Side-chain requirements of a minibinder against Anaeroplasma signal peptidase I

The starting design is a 94-residue minibinder that sits against signal peptidase I from Anaeroplasma, using two strands, a loop and a helix. Every structure here is a prediction, and every outcome is inferred from those structures without measurement.

Target sequence: MNRMEDIYPFILEAFSKDLTFTFPIHGTSMLPMLKTGDLVTIKKVESLQKGDIVLFRRFDESFVLHRIIRVNNDSYDIVGDHQGIVEKNVLFGQMIGVVISYNKNGKEHHMKNLRYKIYKALVRITLLRKIFGRIFKWGIRNIPLYYLLSQL

Starting binder sequence: MFEIEIFLLEPLPENEGIPPEERTVEDYKQEHKPAVILAEDAEDARELVDRFAKHGAERLAKKGLAVKIKVKNSDDGSEKEIFVNKIPVELPPV

Backbone model:
């Protein structure tokens, strides 16, 4: 599945029956947790909290899978785990689904596991997100911090 | 339980010149990971497959893409496969 716009109608049909939807992801904005080819399972959004990973649609109609770092009264601030740029004031109406689990190399991970909870807390720190982006962009490998975080 | 797999199929570069209605499933790349929906009820699975086929045919025909839908029944191990590359005249039930 290469483009989110082509799968979007299928997501809506699954959600109309209160079913979950699983699809492969693309891009590097969620490194080190998620990489291209990993599978994510989403459900219809009913409520959202800090640390949730959401699929949402921007006003330019692009689809984005990123993490909530702040819940405001009527909006959300969202960032990719790999990116340092916060997208502010994303509306609830832009939300399509919330990630409940993911699959890496055949191994299923649920959002409630302890290692994930620790990783999720660390990613909320804007400085750590910028460090992750700089390390990846510069092609630096074998840095102990990057290896430690990739073990989560 | 029914596992519904949706494959968005891109034609192989050498086959892009073949009109979409004349292509067969072998004219497309077969290596994409599918999107997956799990349905517990056979009626829900049948309705989803029908709607997926209609959306695939109506939306994807303009782009030269096709959709393959596989339905796996985990209770008896049976599988059915539907290939859609144009607006279908009639789709079989699951």
């Amino acid at each position: 599945m290469n483009r989110m716009e082509d799968i979007y109608p299928f997501i809506l049909e699954a959600f109309s029956k209160d079913l979950t939807f699983t699809f492969p992801i693309h891009g590097t904005s969620m490194l080190p947790m998620l990489k291209t080819g990993d599978l994510v399972t989403i459900k219809k959004v009913e409520s959202l909290q800090k640390g949730d990973i959401v699929l949402f649609r921007r006003f330019d109609e692009s689809f984005v899978l990123h993490r909530i770092i702040r819940v405001n009264n009527d909006s959300y601030d969202i960032v990719g785990d790999h990116q340092g740029i916060v997208e502010k004031n994303v509306l609830f109406g832009q939300m399509i689904g919330v990630v409940i689990s993911y699959n890496k190399n055949g191994k299923e991970h649920h959002m409630k596991n302890l290692r994930y909870k620790i990783y999720k807390a660390l990613v909320r720190i804007t400085l750590l997100r910028k460090i992750f982006g700089r390390i990846f962009k510069w092609g630096i490998r074998n840095i102990p911090l990057y290896y430690l975080l990739s073990q989560l | 339980m029914f596992e519904i797999e949706i494959f968005l199929l891109e034609p192989l570069p050498e086959n892009e010149g073949i009109p979409p209605e004349e292509r067969t499933v072998e004219d497309y790349k077969q290596e994409h990971k599918p999107a997956v929906i799990l349905a517990e009820d056979a009626e829900d699975a049948r309705e989803l497959v029908d709607r997926f086929a209609k959306h695939g045919a109506e939306r994807l025909a303009k782009k030269g893409l096709a959709v393959k839908i596989k339905v796996k029944n985990s209770d008896d191990g049976s599988e059915k496969e539907i290939f859609v590359n144009k607006i279908p005249v009639e789709l079989p039930p699951v």

The binder's first strand places I6 against target F10 and L8 against target D6 and I7. On its second strand, A35 and I37 cover target A14, L19 and F21, while V36 pairs its backbone with target T22. Just before this strand, K33 rests on target P24 and hydrogen-bonds to the backbone of G37. The binder's helix runs along the target's helical face, with L48, F52 and H55 over the stretch from P9 to K17. Salt bridges join binder D44 and E47 to target K17, R51 to E13, R59 to E5, and K63 to D6. This design is the current lead as the steps begin.

The first step, F52Y in the binder's helix, scores far below the current lead. F52 lies against target F10 and E13, but the tyrosine variant cannot be placed reliably on the target. Since tyrosine adds only a hydroxyl, the site probably lacks either room or a partner for that group.

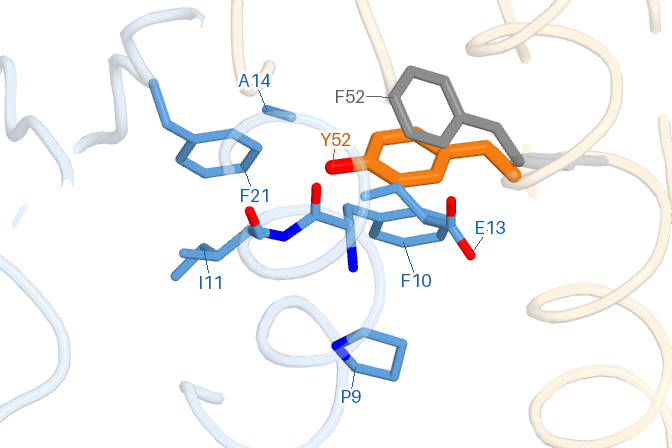
F52Y is laid onto the earlier pose near target F10, E13 and A14, with the old side chain gray, the new one orange and target residues blue. Dashes in these pictures mark polar contacts in a single prediction; the text follows the consensus of the predictions, so the two can differ.

L8Y/E47W also falls far below the lead, with no dependable pose. Large aromatic rings replace a strand leucine touching target D6 and I7 and a helix glutamate paired with target K17. Crowding or the missing charge could be responsible, and the two mutations cannot be separated.

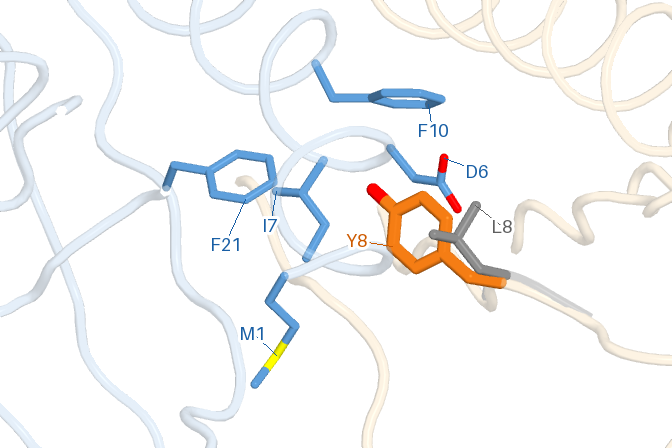
L8Y is shown with target D6, I7, F10 and F21.

With L8V/G56L, the design scores far below the lead and its placement is uncertain. Valine shortens the side chain facing target D6 and I7, while leucine adds bulk at a helix position that had no consistent target contact. Either lost reach or disturbed packing is plausible.

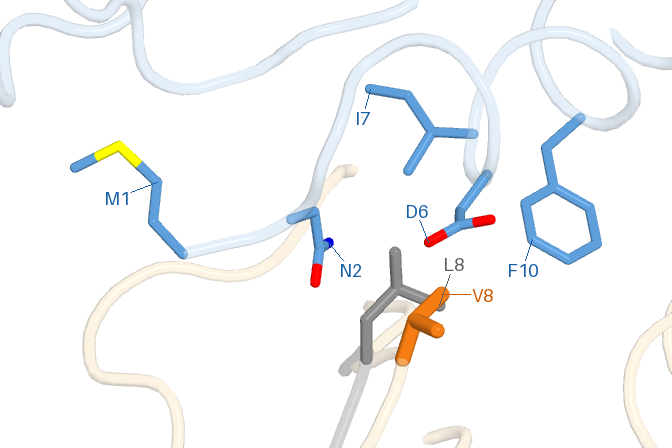
L8V is shown beside target D6, I7 and F10.

K33D/E47P lands far below the lead, again without a trustworthy pose. Aspartate lacks the long chain and amino group that suit the loop lysine to target P24 and the G37 backbone. Proline removes the charge facing target K17 and may distort the binder's helix. Either change could suffice.

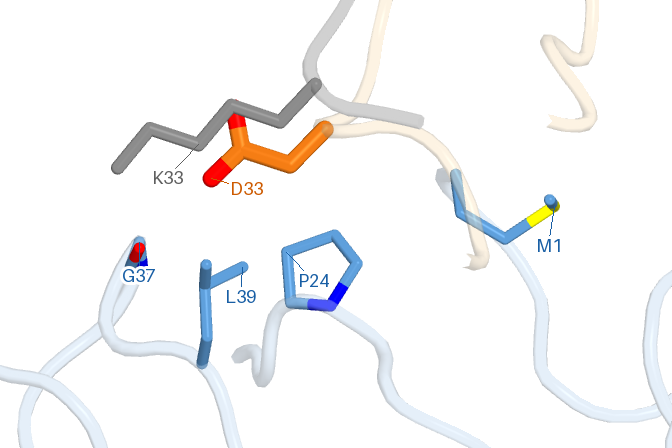
K33D is laid onto the earlier pose near target P24, G37 and L39.

D44Q scores far above the lead. Aspartate at this helix position forms a salt bridge with target K17, whereas glutamine lies against target L19. The longer, neutral side chain appears to gain more from reaching this hydrophobic neighbor than it loses in charge pairing. D44Q is carried forward in the new lead.

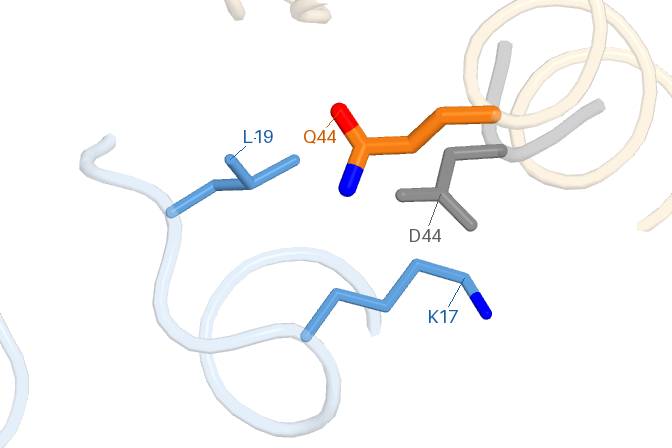
D44Q is shown with target K17 and L19.

Shortening that residue, in Q44N, puts the design far below the current lead and leaves no reliable pose. Asparagine keeps the amide but has one methylene fewer. It probably offers neither glutamine's reach to target L19 nor aspartate's charge for K17, so Q44 stays.

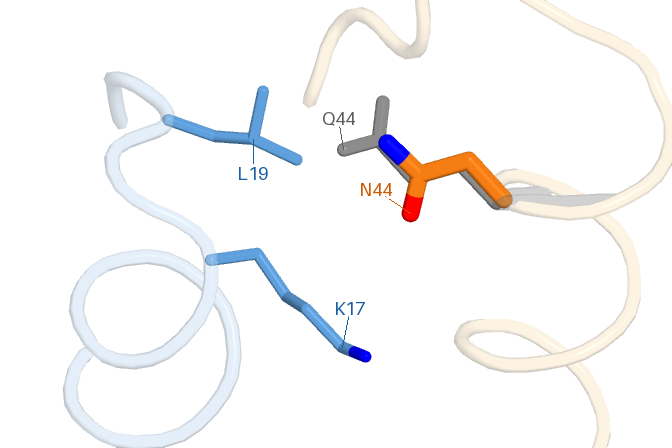
Q44N is shown with target K17 and L19.

A35P/L38Q, both in the binder's second strand, scores about level with the lead. Proline keeps alanine's contact with target F21 and extends to I7 and F23, while position 38 only grazes target L19 before and after. Elsewhere, binder L8 and L48 gain hydrophobic contacts and R59 pairs with target D6, but the bridge from E47 to target K17 is among the losses. These shifts may cancel, and neither mutation is kept.

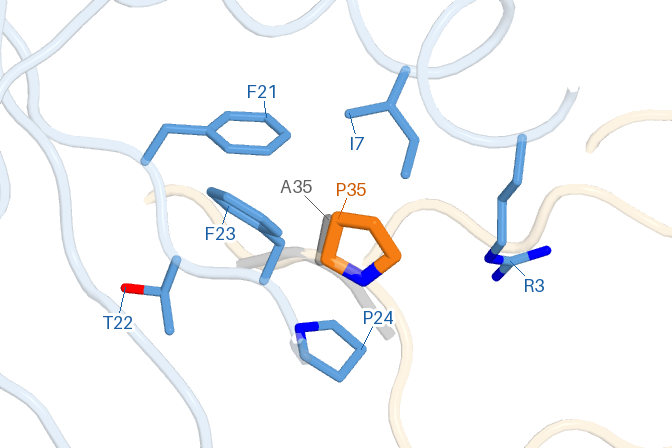
A35P is shown among target I7, F21, F23 and P24.

E47M/L48F scores far below the lead, and the complex is no longer predicted with confidence. Both original helix residues meet target K17, the glutamate by charge and the leucine by packing. Methionine cannot form the salt bridge, and phenylalanine may be too bulky, but their separate costs are unknown.

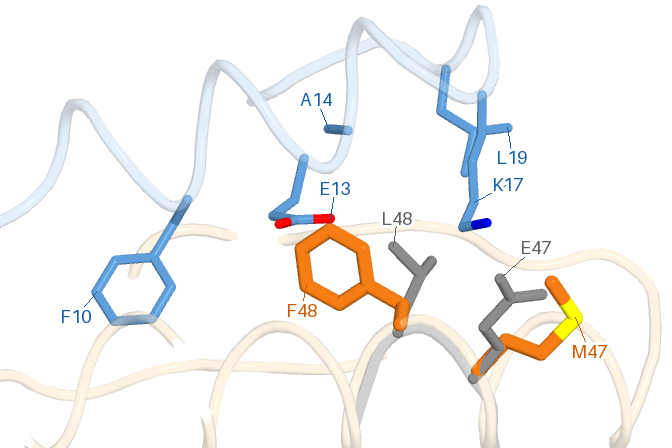
E47M/L48F is laid onto the earlier pose near target E13, A14, K17 and L19.

L65E, in a binder loop, scores above the lead. The leucine only brushes target D6, and the glutamate makes no consistent target contact, so its own contacts do not explain the gain. Elsewhere, binder R59 trades contact with target P9 for a salt bridge with D6, A35 reaches target I7, and L60 loses contact with target D6 and F10. The benefit may therefore be indirect. L65E joins D44Q in the lead.

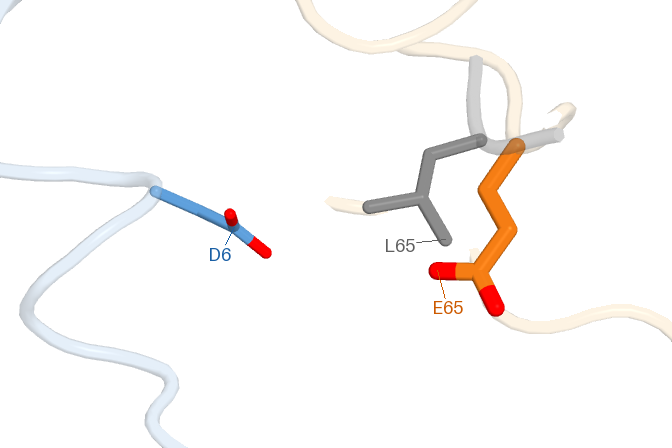
L65E is shown with target D6.

The mutation I6G drops the design far below the current lead, with no settled position on the target. It strips away the branched side chain that lies against target F10. Glycine likely leaves a gap beside that ring and may also loosen the binder's first strand.

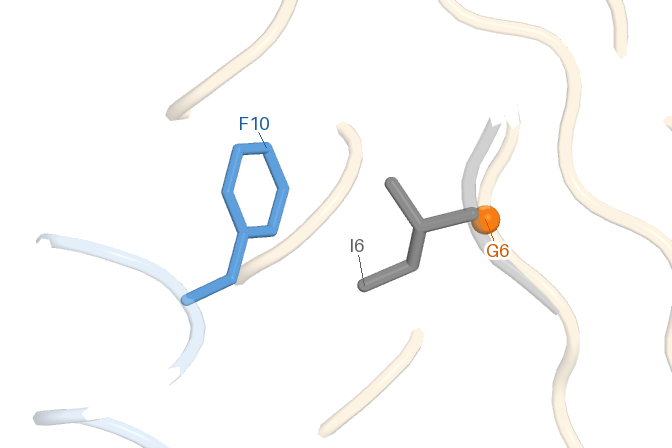
I6G is laid onto the earlier pose beside target F10.

K63E scores below the lead. The helix lysine lies against target D6 and forms a salt bridge with it, whereas glutamate brings a negative charge close to that same aspartate. Exchanging attraction for repulsion is the likely cause. Binder R59 also ends up near the like-charged target R3, and A35 loses contact with target I7.

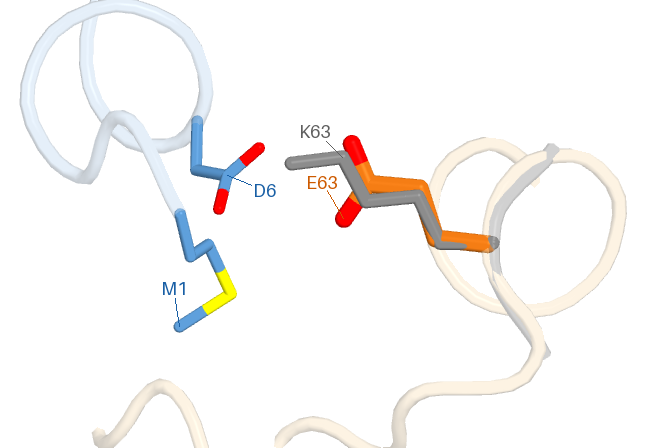
K63E is shown with target M1 and D6.

R51L likewise comes in below the lead. Arginine at this helix position both touches target E13 and pairs with its charge, while leucine preserves only the touch. This suggests that the charge matters, although binder L8 also shifts from target R3 toward F10.

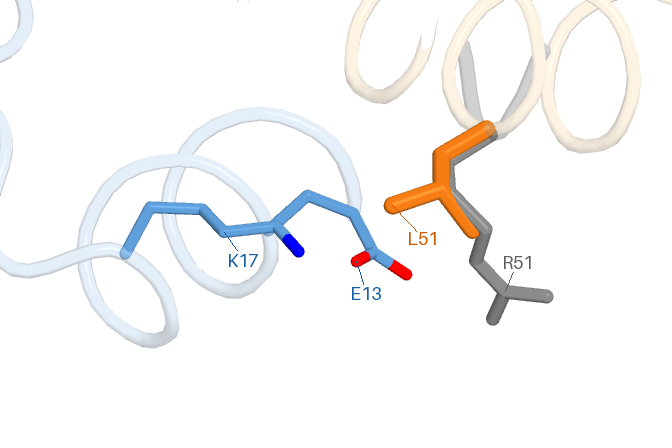
R51L is shown with target E13 and K17.

V36L leaves the design scoring essentially even with the lead. Both residues make the same backbone hydrogen bond with target T22, which probably explains why this strand position tolerates a different aliphatic side chain. The lead retains valine.

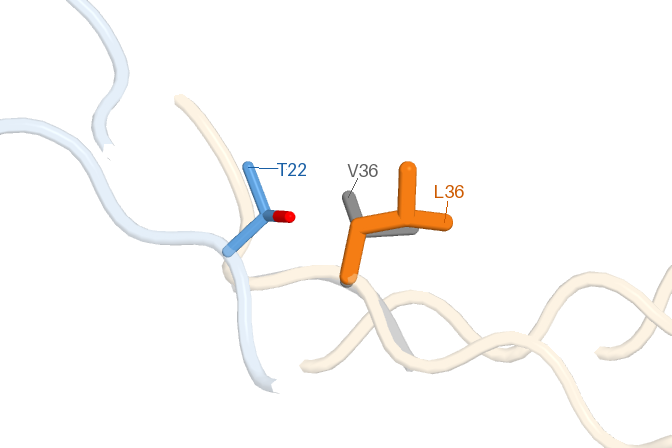
V36L is shown next to target T22.

E47D scores about the same as the lead. In this background, the helix glutamate makes only marginal contact with target K17, and the shorter aspartate forms a salt bridge with it. Binder R51 now also lies close to that lysine, and their repulsion may offset the gain. E47 is retained.

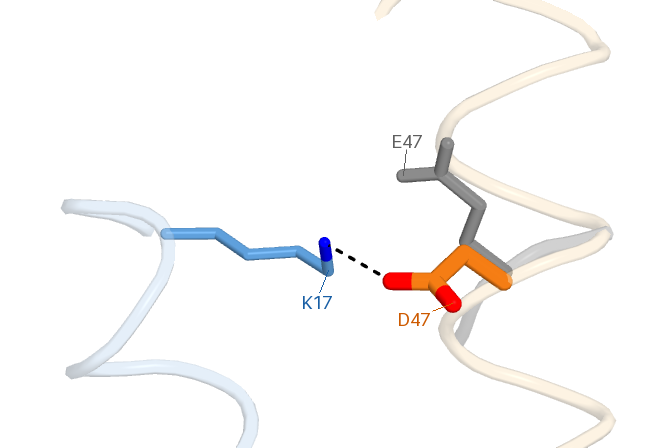
E47D is shown with target K17.

F52I/H55D, in the binder's helix, scores above the lead. Isoleucine keeps phenylalanine's contact with target F10 but no longer touches E13. Aspartate also stays against F10, giving up histidine's contact with P9 and its hydrogen bond to E13. Meanwhile, binder L48 reaches target E13, and R59 gains contact with P9 and a hydrogen bond to the D6 backbone, though L8 and A35 lose some packing. The smaller residues may let the helix settle differently, but neither can be credited alone. Both are carried forward.

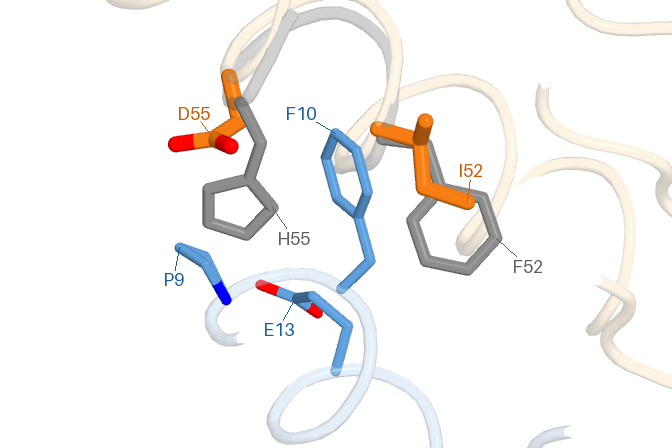
F52I/H55D is shown with target P9, F10 and E13.

The best design overall is thus D44Q/F52I/H55D/L65E, which scores far above the start and has a confidently predicted interface. In this model, binder E10 and E65 both form salt bridges with target R3, although E65 also sits near the like-charged D6.

Final binder sequence: MFEIEIFLLEPLPENEGIPPEERTVEDYKQEHKPAVILAEDAEQARELVDRIAKDGAERLAKKGEAVKIKVKNSDDGSEKEIFVNKIPVELPPV

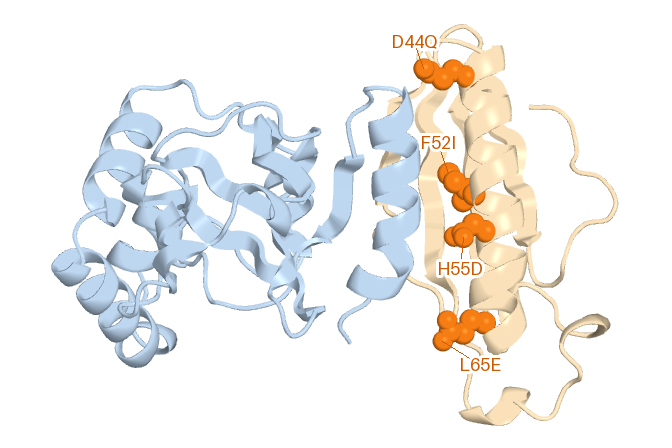
The whole final complex is shown with the target pale blue, the binder pale orange and the side chains that differ from the start as orange spheres.

Against this target, the predictions favor a closely fitted hydrophobic center bordered by complementary charges. Target F10 is best served by isoleucine at binder position 6 and a nonpolar residue at 52, with isoleucine there and aspartate at 55 the preferred pair. Binder L8, A35, I37 and L48 cover the surrounding surface, and position 44 favors glutamine, which is long enough to reach target L19. Position 36 contributes its backbone to target T22, with K33 holding the adjacent edge. Positive side chains at binder 51, 59 and 63 suit target E13 and D6, either acidic residue at 47 suits target K17, and glutamate is preferred over leucine at 65. The predictions disfavor glycine at 6, asparagine at 44, tyrosine at 52, loss of charge at 51 and charge reversal at 63. The unfavorable mutations at 8, 33, 47, 48 and 56 occur only in pairs, so they call for caution without establishing a rule for any single position.